# Fitting a nanobody to the helices and loops of ClpP

How does a binder grip a surface where polar side chains and exposed backbone are interspersed with small hydrophobic patches? Burying a polar group costs it its water, so covering such a site means supplying hydrogen bonds as well as a matching shape. That is the problem on this face of ClpP, the ATP-dependent Clp protease proteolytic subunit.

The target sequence: MTTNTISIPYVLERSSEGERSYDLASRMMQDRIIMIDHQFDEAMAHVVKMQLMYLDARSNNPISIYISSPGGSVHDGLGIRDVIGNCRSPIKTIVMGYAASMGCYLQSVCGTSGQRLAGQNAYIMAHQVSSGTKGLVTDQEIALNHTKSLNKLLTSQIAAAVGVTHEQFLFDCDRDLWLNAEEALNYGELGFIDGILVGERNDKGQYKVKRRGGSFDWV

The starting nanobody: EVQLVESGGGLVQPGGSLRLSCAASRFLSDSFKLYWVRQAPGKGLEWVSEISLANGFTKYPDSVKGRFTISRDNAKNTLYLQMNSLRPEDTAVYYCAAINLPTLSDYGVEAKYYRGQGTLVTVSS

In silico complex, binder last:
């Protein structure tokens, strides 16, 4: 444990079979909701991968992943990507807060087409892979070559997912590229997101979504 | 470079069926994800189906689930969209699209996005 944390509260639910106590995160999983609201590290990725495998095994209904994250470990983020790629369930990626670095990658590349969503006040931040190296020159060259390979992989996949050329994306994110929800929606041919949640809810519990081009529908 | 060409659009009555085809100009490897999107008059793009070539998994939005079926024929490099129980709100230009998502082992290959020119489907009541 390296940060201040807030204890997850318990909720009580009554049914015909009696009273059950859940931690709130476990209860939200019954609605197929996963929260990624931390830096990407081994512990977060471990839990999220298990949650995805569990939910996808139980049904093929959509899984909702809410994202508010600075990013972090590329390795751990790619592990989550691979698990998502093996899911039969559609994956909704929903930014509430911000999605930076590997959070941006997860938001834009891993969400099912049409299901990459954000709140009205959300931000997306894209940048190239960064690293530092130490040691013998040969060890530094090996580390740099690996980092170059990761950068090429990640940036080309984001560029394809948002509908720009790889070269244009590298130019735009030469420094940190911060986009608000509207900018993220309209970036390139496809956007970092497919829609903005606009706060209305219908009788079916669906949220109103503003789409690229100004149309609305319900999700 | 990949070129995608849609065909099979036309006029159909409500409740009818239509099958769209999307021919690819060359073989598409397992790193590709293929999908159909549509654009109704005056509206934005809406995805209607997706298939991963890596595992064959298909995905659909609720608006078409149970009515539309995406499939492929690797021998012909062709993607299909079978549309049944068509409704007037299904009227749109339908586009076939592809995204190539290579792995690190695909040395020198970059991810790319491709889209066809579209085919018009009109469902007239």
């Amino acid at each position: 444990m390296t940060t201040n944390t807030i204890s997850i509260p318990y909720v009580l639910e009554r049914s015909s079979e009696g009273e059950r106590s859940y931690d709130l995160a476990s209860r939200m999983m019954q609605d197929r909701i996963i929260m990624i609201d931390h830096q990407f590290d081994e512990a977060m990725a471990h839990v999220v991968k298990m949650q995805l495998m569990y939910l996808d095994a139980r049904s093929n209904n959509p899984i909702s992943i809410y994202i508010s994250s600075p990013g972090g470990s590329v390795h751990d983020g790619l592990g989550i990507r691979d698990v998502i790629g093996n899911c039969r369930s559609p994956i909704k990626t929903i930014v509430m807060g911000y999605a930076a670095s590997m959070g941006c990658y997860l938001q834009s590349v891993c969400g099912t087409s049409g299901q990459r969503l954000a709140g009205q006040n959300a931000y997306i931040m894209a940048h190239q892979v960064s690293s530092g190296t130490k040691g013998l020159v040969t060890d530094q060259e090996i580390a740099l070559n690996h980092t170059k390979s990761l950068n090429k992989l990640l940036t080309s996949q984001i560029a394809a997912a948002v509908g720009v050329t790889h070269e244009q994306f590298l130019f735009d994110c030469d420094r940190d590229l911060w986009l608000n929800a509207e900018e993220a929606l309209n970036y390139g041919e496809l956007g970092f997101i497919d829609g903005i949640l606009v706060g209305e809810r219908n009788d079916k519990g669906q949220y109103k979504v503003k789409r690229r081009g100004g149309s609305f529908d319900w999700v | 470079e990949v070129q995608l060409v849609e065909s099979g659009g036309g006029l159909v009555q409500p409740g009818g069926s239509l099958r769209l085809s999307c021919a690819a100009s060359r073989f598409l490897s397992d790193s590709f994800k293929l999908y159909w999107v549509r654009q109704a008059p005056g509206k934005g793009l809406e995805w209607v189906s997706e298939i991963s070539l890596a595992n064959g998994f298909t995905k659909y939005p609720d608006s078409v689930k149970g009515r539309f079926t995406i499939s492929r024929d690797n021998a012909k490099n062709t993607l299909y969209l079978q549309m049944n129980s068509l409704r007037p709100e299904d009227t749109a230009v339908y586009y076939c699209a592809a995204i190539n998502l290579p792995t690190l082992s695909d040395y020198g290959v970059e991810a790319k996005y491709y889209r066809g020119q579209g085919t018009l489907v009109t469902v007239s009541s």

Every structure and outcome here comes from prediction rather than measurement. Residues are numbered sequentially along each chain, without an antibody numbering scheme.

## The CDR2 and CDR3 loops

What does L53->N + F57->T + T103->Y do to the starting design? Predicted affinity falls. In CDR2, the binder's F57 lies against target N86, C87 and R88, whereas threonine only grazes R88. Binder position 53 has no lasting contact either way, and Y103 in CDR3 gains packing on target R81. Losing the phenyl ring is a plausible cause, though it is not isolated.

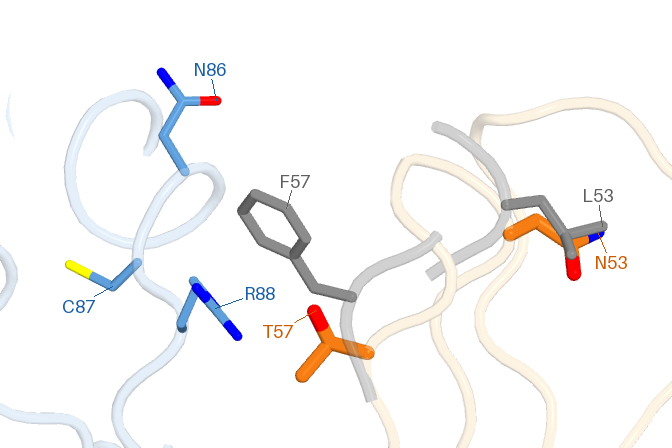
F57->T and L53->N near target N86, C87 and R88, with old side chains gray, new ones orange and target residues blue. The close-ups each come from a single predicted structure, whose polar contacts are dashed; the discussion ignores those that don't recur across predictions.

How does E110->P + A111->G fare in CDR3? Predicted binding is essentially unchanged, so the starting design remains the running best. Proline gives up the glutamate's hydrogen bond to target H166, while glycine trades packing on target S156 and Q157 for a backbone hydrogen bond to S156. Loss and gain may cancel.

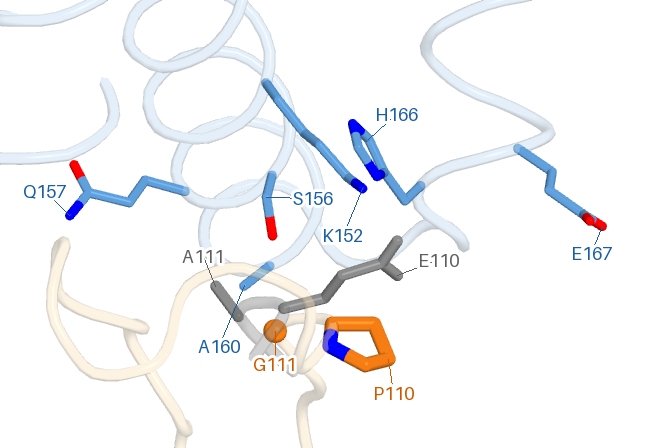
A111->G and E110->P beside target K152, S156, Q157 and H166.

## Position 59 and the target's loops

What happens with K59->W in CDR2? It is predicted to strengthen binding and becomes the running best. Lysine hydrogen-bonds to the backbone of target S89 and rests on S89 and P90. Tryptophan gives up that bond but spans target P90, T112, S113 and Q115, suggesting that a broad, flat ring suits the meeting point of these loops. The binder's framework W47 also shifts, gaining a hydrogen bond to target D194.

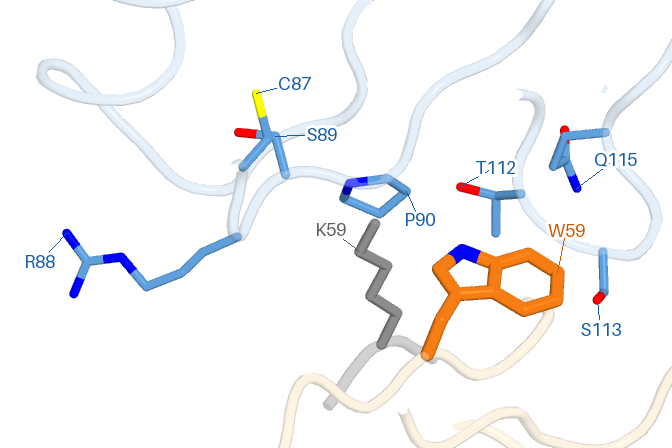
K59->W among target S89, P90, T112, S113 and Q115.

And W59->L at the same position? Predicted affinity falls sharply, so tryptophan stays. Leucine reaches target T112 and Q115 but misses P90 and S113, and binder W47 loses its bond to target D194. Hydrophobicity alone apparently cannot replace the ring's reach.

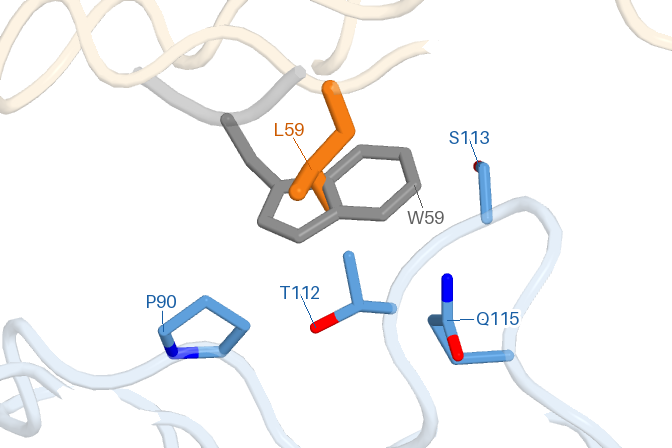
W59->L with target P90, T112, S113 and Q115.

## Across the binding loops

What comes of A54->L + A111->G? The pair outperforms the running best in silico and is carried forward. Leucine brings binder position 54 into light contact with target G85 and N86, and its neighbor N55 gains a hydrogen bond to the backbone of target C87. The glycine again bonds to target S156, perhaps because losing a methyl lets the backbone approach. Either edit could be responsible.

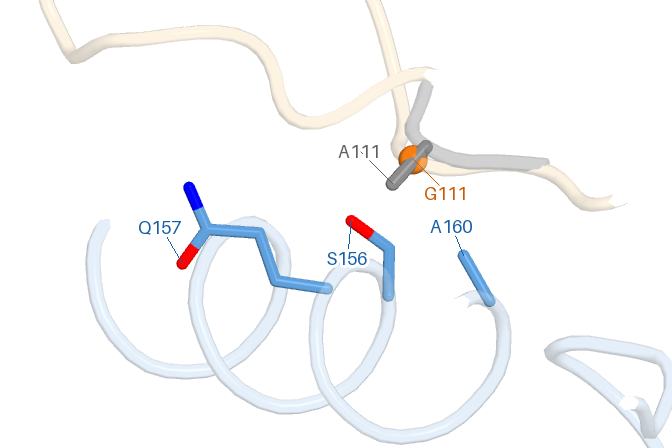
A111->G next to target S156, Q157 and A160.

How does the complex respond to N100->F in CDR3? Predicted affinity holds about level, and the edit is not kept. Asparagine and phenylalanine both merely brush target A160. Elsewhere, binder I99 gains packing on target L190 while binder E110 loses a salt bridge to target K152.

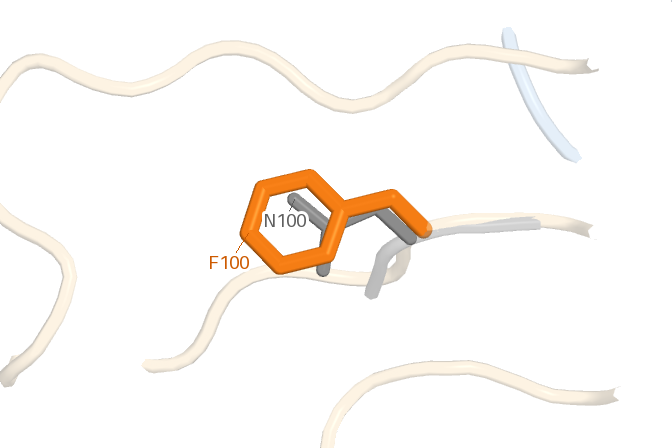
N100->F, with no target residue close enough to draw.

What about K33->L + F57->E + K112->V, one edit in each CDR? This variant underperforms badly in silico, and its placement on the target is too uncertain to read new contacts. In the running best, F57 covers target R88, S89, P90 and T112, while both lysines make only marginal contact. Swapping that ring for a charge may be costly, but this is conjecture.

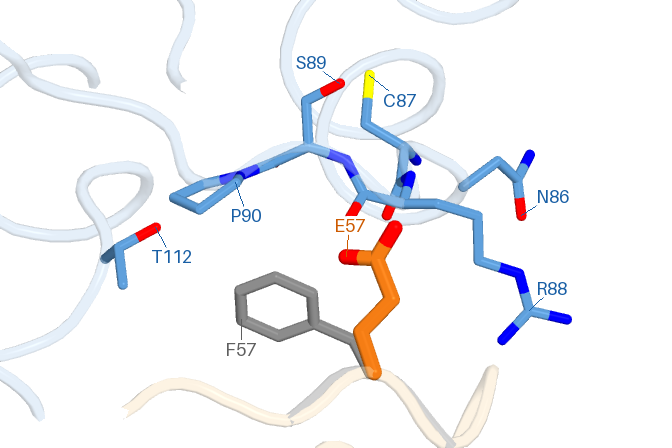
F57->E laid onto the earlier design's pose, near target R88, S89, P90 and T112.

Where does W59->S + T103->M lead? It is predicted to destabilize the complex severely. Serine scarcely reaches target T112 and S113, giving up the tryptophan's packing, and framework D62 loses its hydrogen bond to target Q206. Methionine does settle against target R81. As with leucine at 59, the missing indole is the likely problem.

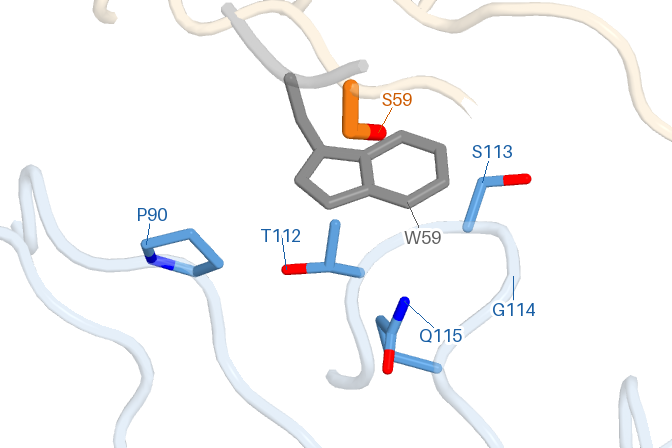
W59->S facing target P90, T112, S113 and Q115.

## CDR3 along the target's helices

What is the effect of I99->V + L101->V + E110->L? Predicted affinity drops steeply. Binder V99 still meets target A160, but the shorter V101 loses target V109 while keeping Q157. L110 lies against target K152 and S156, yet cannot form the glutamate's salt bridge to K152 or hydrogen bond to H166. Both nonpolar and polar losses may contribute.

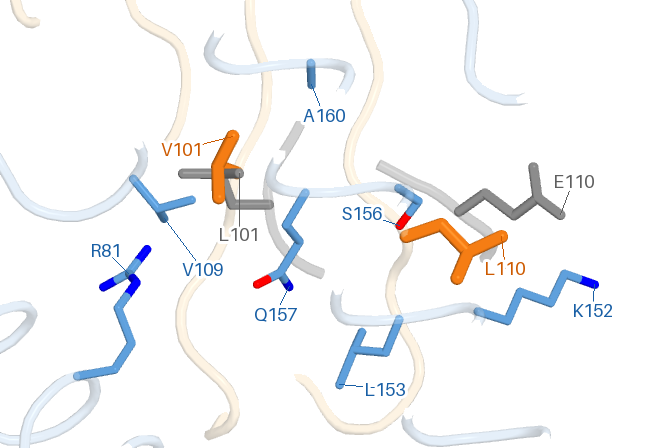
L101->V and E110->L with target R81, V109, K152, S156 and Q157.

How does S52->N + N100->F + E110->D compare? It is predicted to stabilize the complex, and all three edits enter the running best. In CDR2, N52 hydrogen-bonds to the backbone of target G85, where serine had no steady partner. Binder D110 lets go of target K152 and S156 but keeps the bond to H166 and packs against it. F100 made little difference alone, which points tentatively to the other edits or the combination.

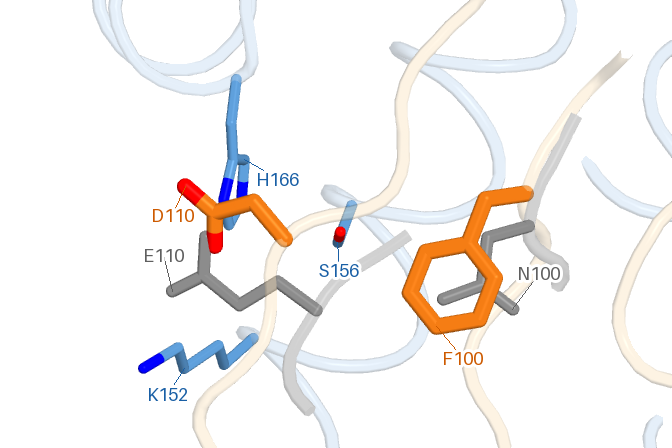
E110->D and N100->F, shown with target K152, S156 and H166.

What does L101->V + Y107->I bring? It is predicted to weaken binding greatly. Valine again fails to reach target V109, and binder N55 loses a hydrogen bond to the backbone of target N86. Neither residue at binder position 107 has a stable contact, so suspicion falls on the shortened side chain at 101.

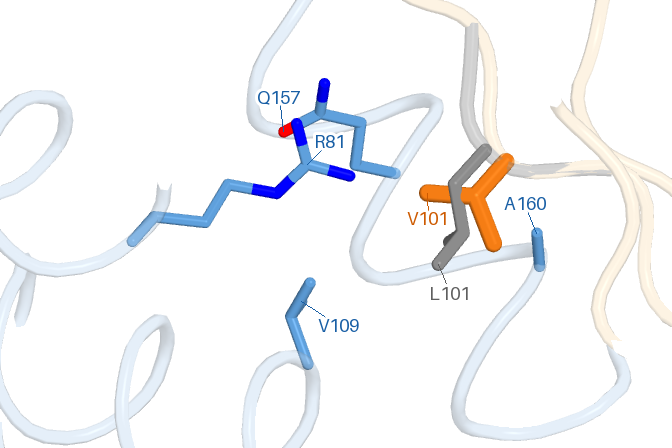
L101->V near target R81, V109, Q157 and A160.

Does D106->E change anything? Predicted affinity stays much the same, and aspartate remains. The edit lengthens the side chain while preserving its charge, and neither version engages the target consistently.

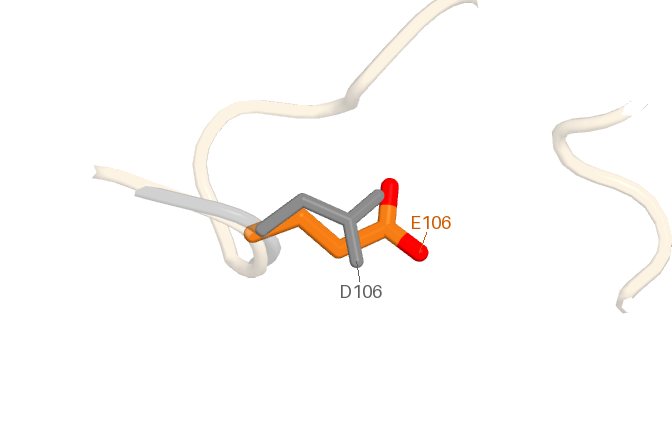
D106->E, with no target residue near enough to show.

And what of Y107->A? The variant is on a par with the running best in silico and is not adopted. Neither tyrosine nor alanine holds a target contact here. That such a large ring is dispensable supports the idea that valine at 101 drove the loss in L101->V + Y107->I.

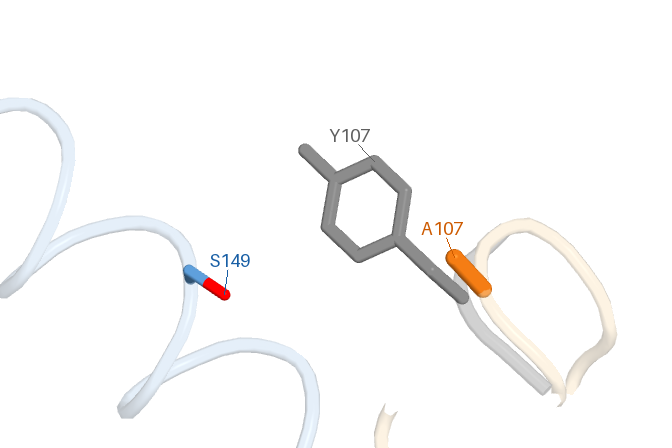
Y107->A with target S149.

## The patches around target P90 and V109

What follows from L54->F + W59->K in CDR2? Predicted affinity declines. Phenylalanine only skims target N86, where leucine now packs. Lysine keeps target P90 but exchanges T112 and Q115 for R88 and S89, and binder N55 trades its backbone partners, target N86 and C87, for G85. The result fits the earlier preference for tryptophan, although F54 may share the cost.

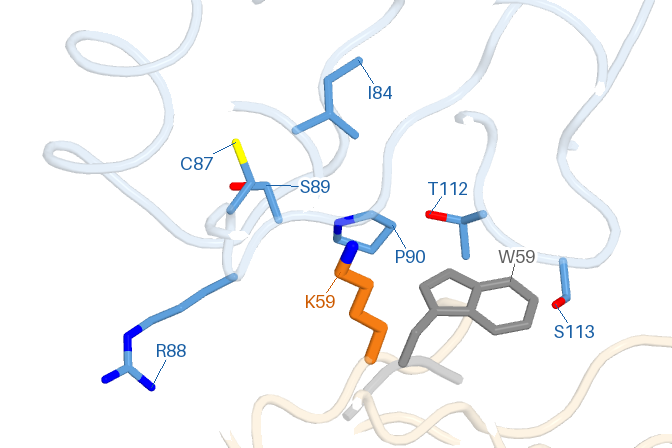
W59->K among target R88, S89, P90 and T112.

How does I99->M + L101->Y + D110->A perform in CDR3? It underperforms in silico by a wide margin. Methionine exchanges target L190 for A161, and alanine touches target H166 without hydrogen bonding. Tyrosine keeps target V109 and Q157 and adds A160 and A161, so extra contact is no guarantee of improvement. The lost bond or crowding by the larger ring could explain the result.

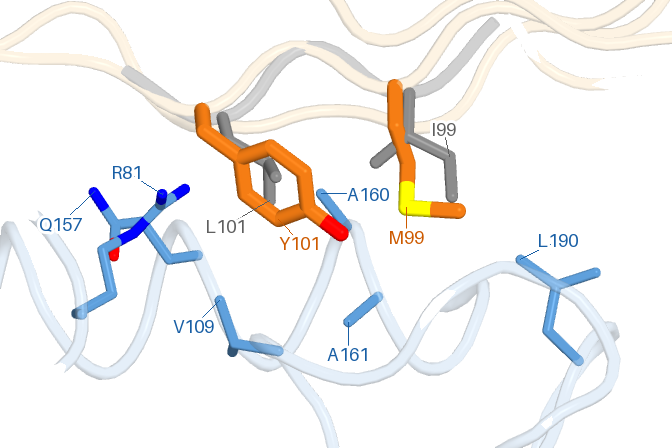
L101->Y and I99->M with target V109, Q157, A160, A161 and L190.

## The whole interface

The overall best design carries S52->N + A54->L + K59->W + N100->F + E110->D + A111->G. It far outperforms the start in silico, and its interface is modelled with confidence.

Its sequence: EVQLVESGGGLVQPGGSLRLSCAASRFLSDSFKLYWVRQAPGKGLEWVSEINLLNGFTWYPDSVKGRFTISRDNAKNTLYLQMNSLRPEDTAVYYCAAIFLPTLSDYGVDGKYYRGQGTLVTVSS

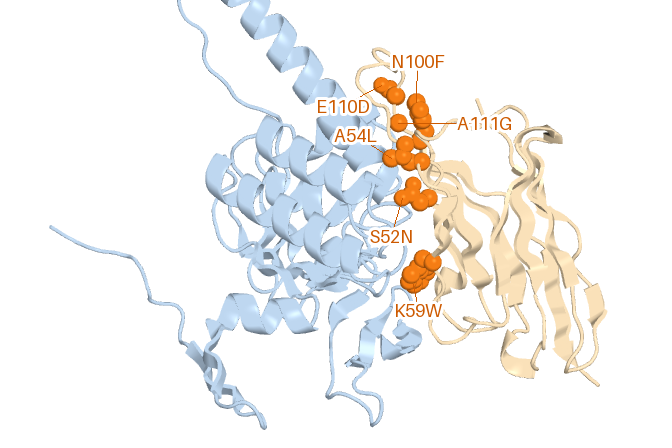
The final complex, with the target pale blue, the binder pale orange and side chains that differ from the start as orange spheres.

The predictions most clearly favor a broad aromatic side chain at binder position 59, with tryptophan covering target P90, T112 and Q115. Evidence from combined edits also favors phenylalanine at 57 against target R88, and leucine at 101, long enough to reach target V109.

Around this packing, the favored design places compact hydrogen-bonding groups. Binder N52 and N55 meet the target backbone from G85 to C87, a carboxylate at binder position 110 meets target H166, and glycine at binder position 111 offers its backbone to target S156. Binder positions 100, 106 and 107 tolerate the single edits tried. The predictions argue against shrinking binder position 59 and, less directly, against shortening 101 or removing the ring at 57. Variants that drop the carboxylate at 110 at best break even.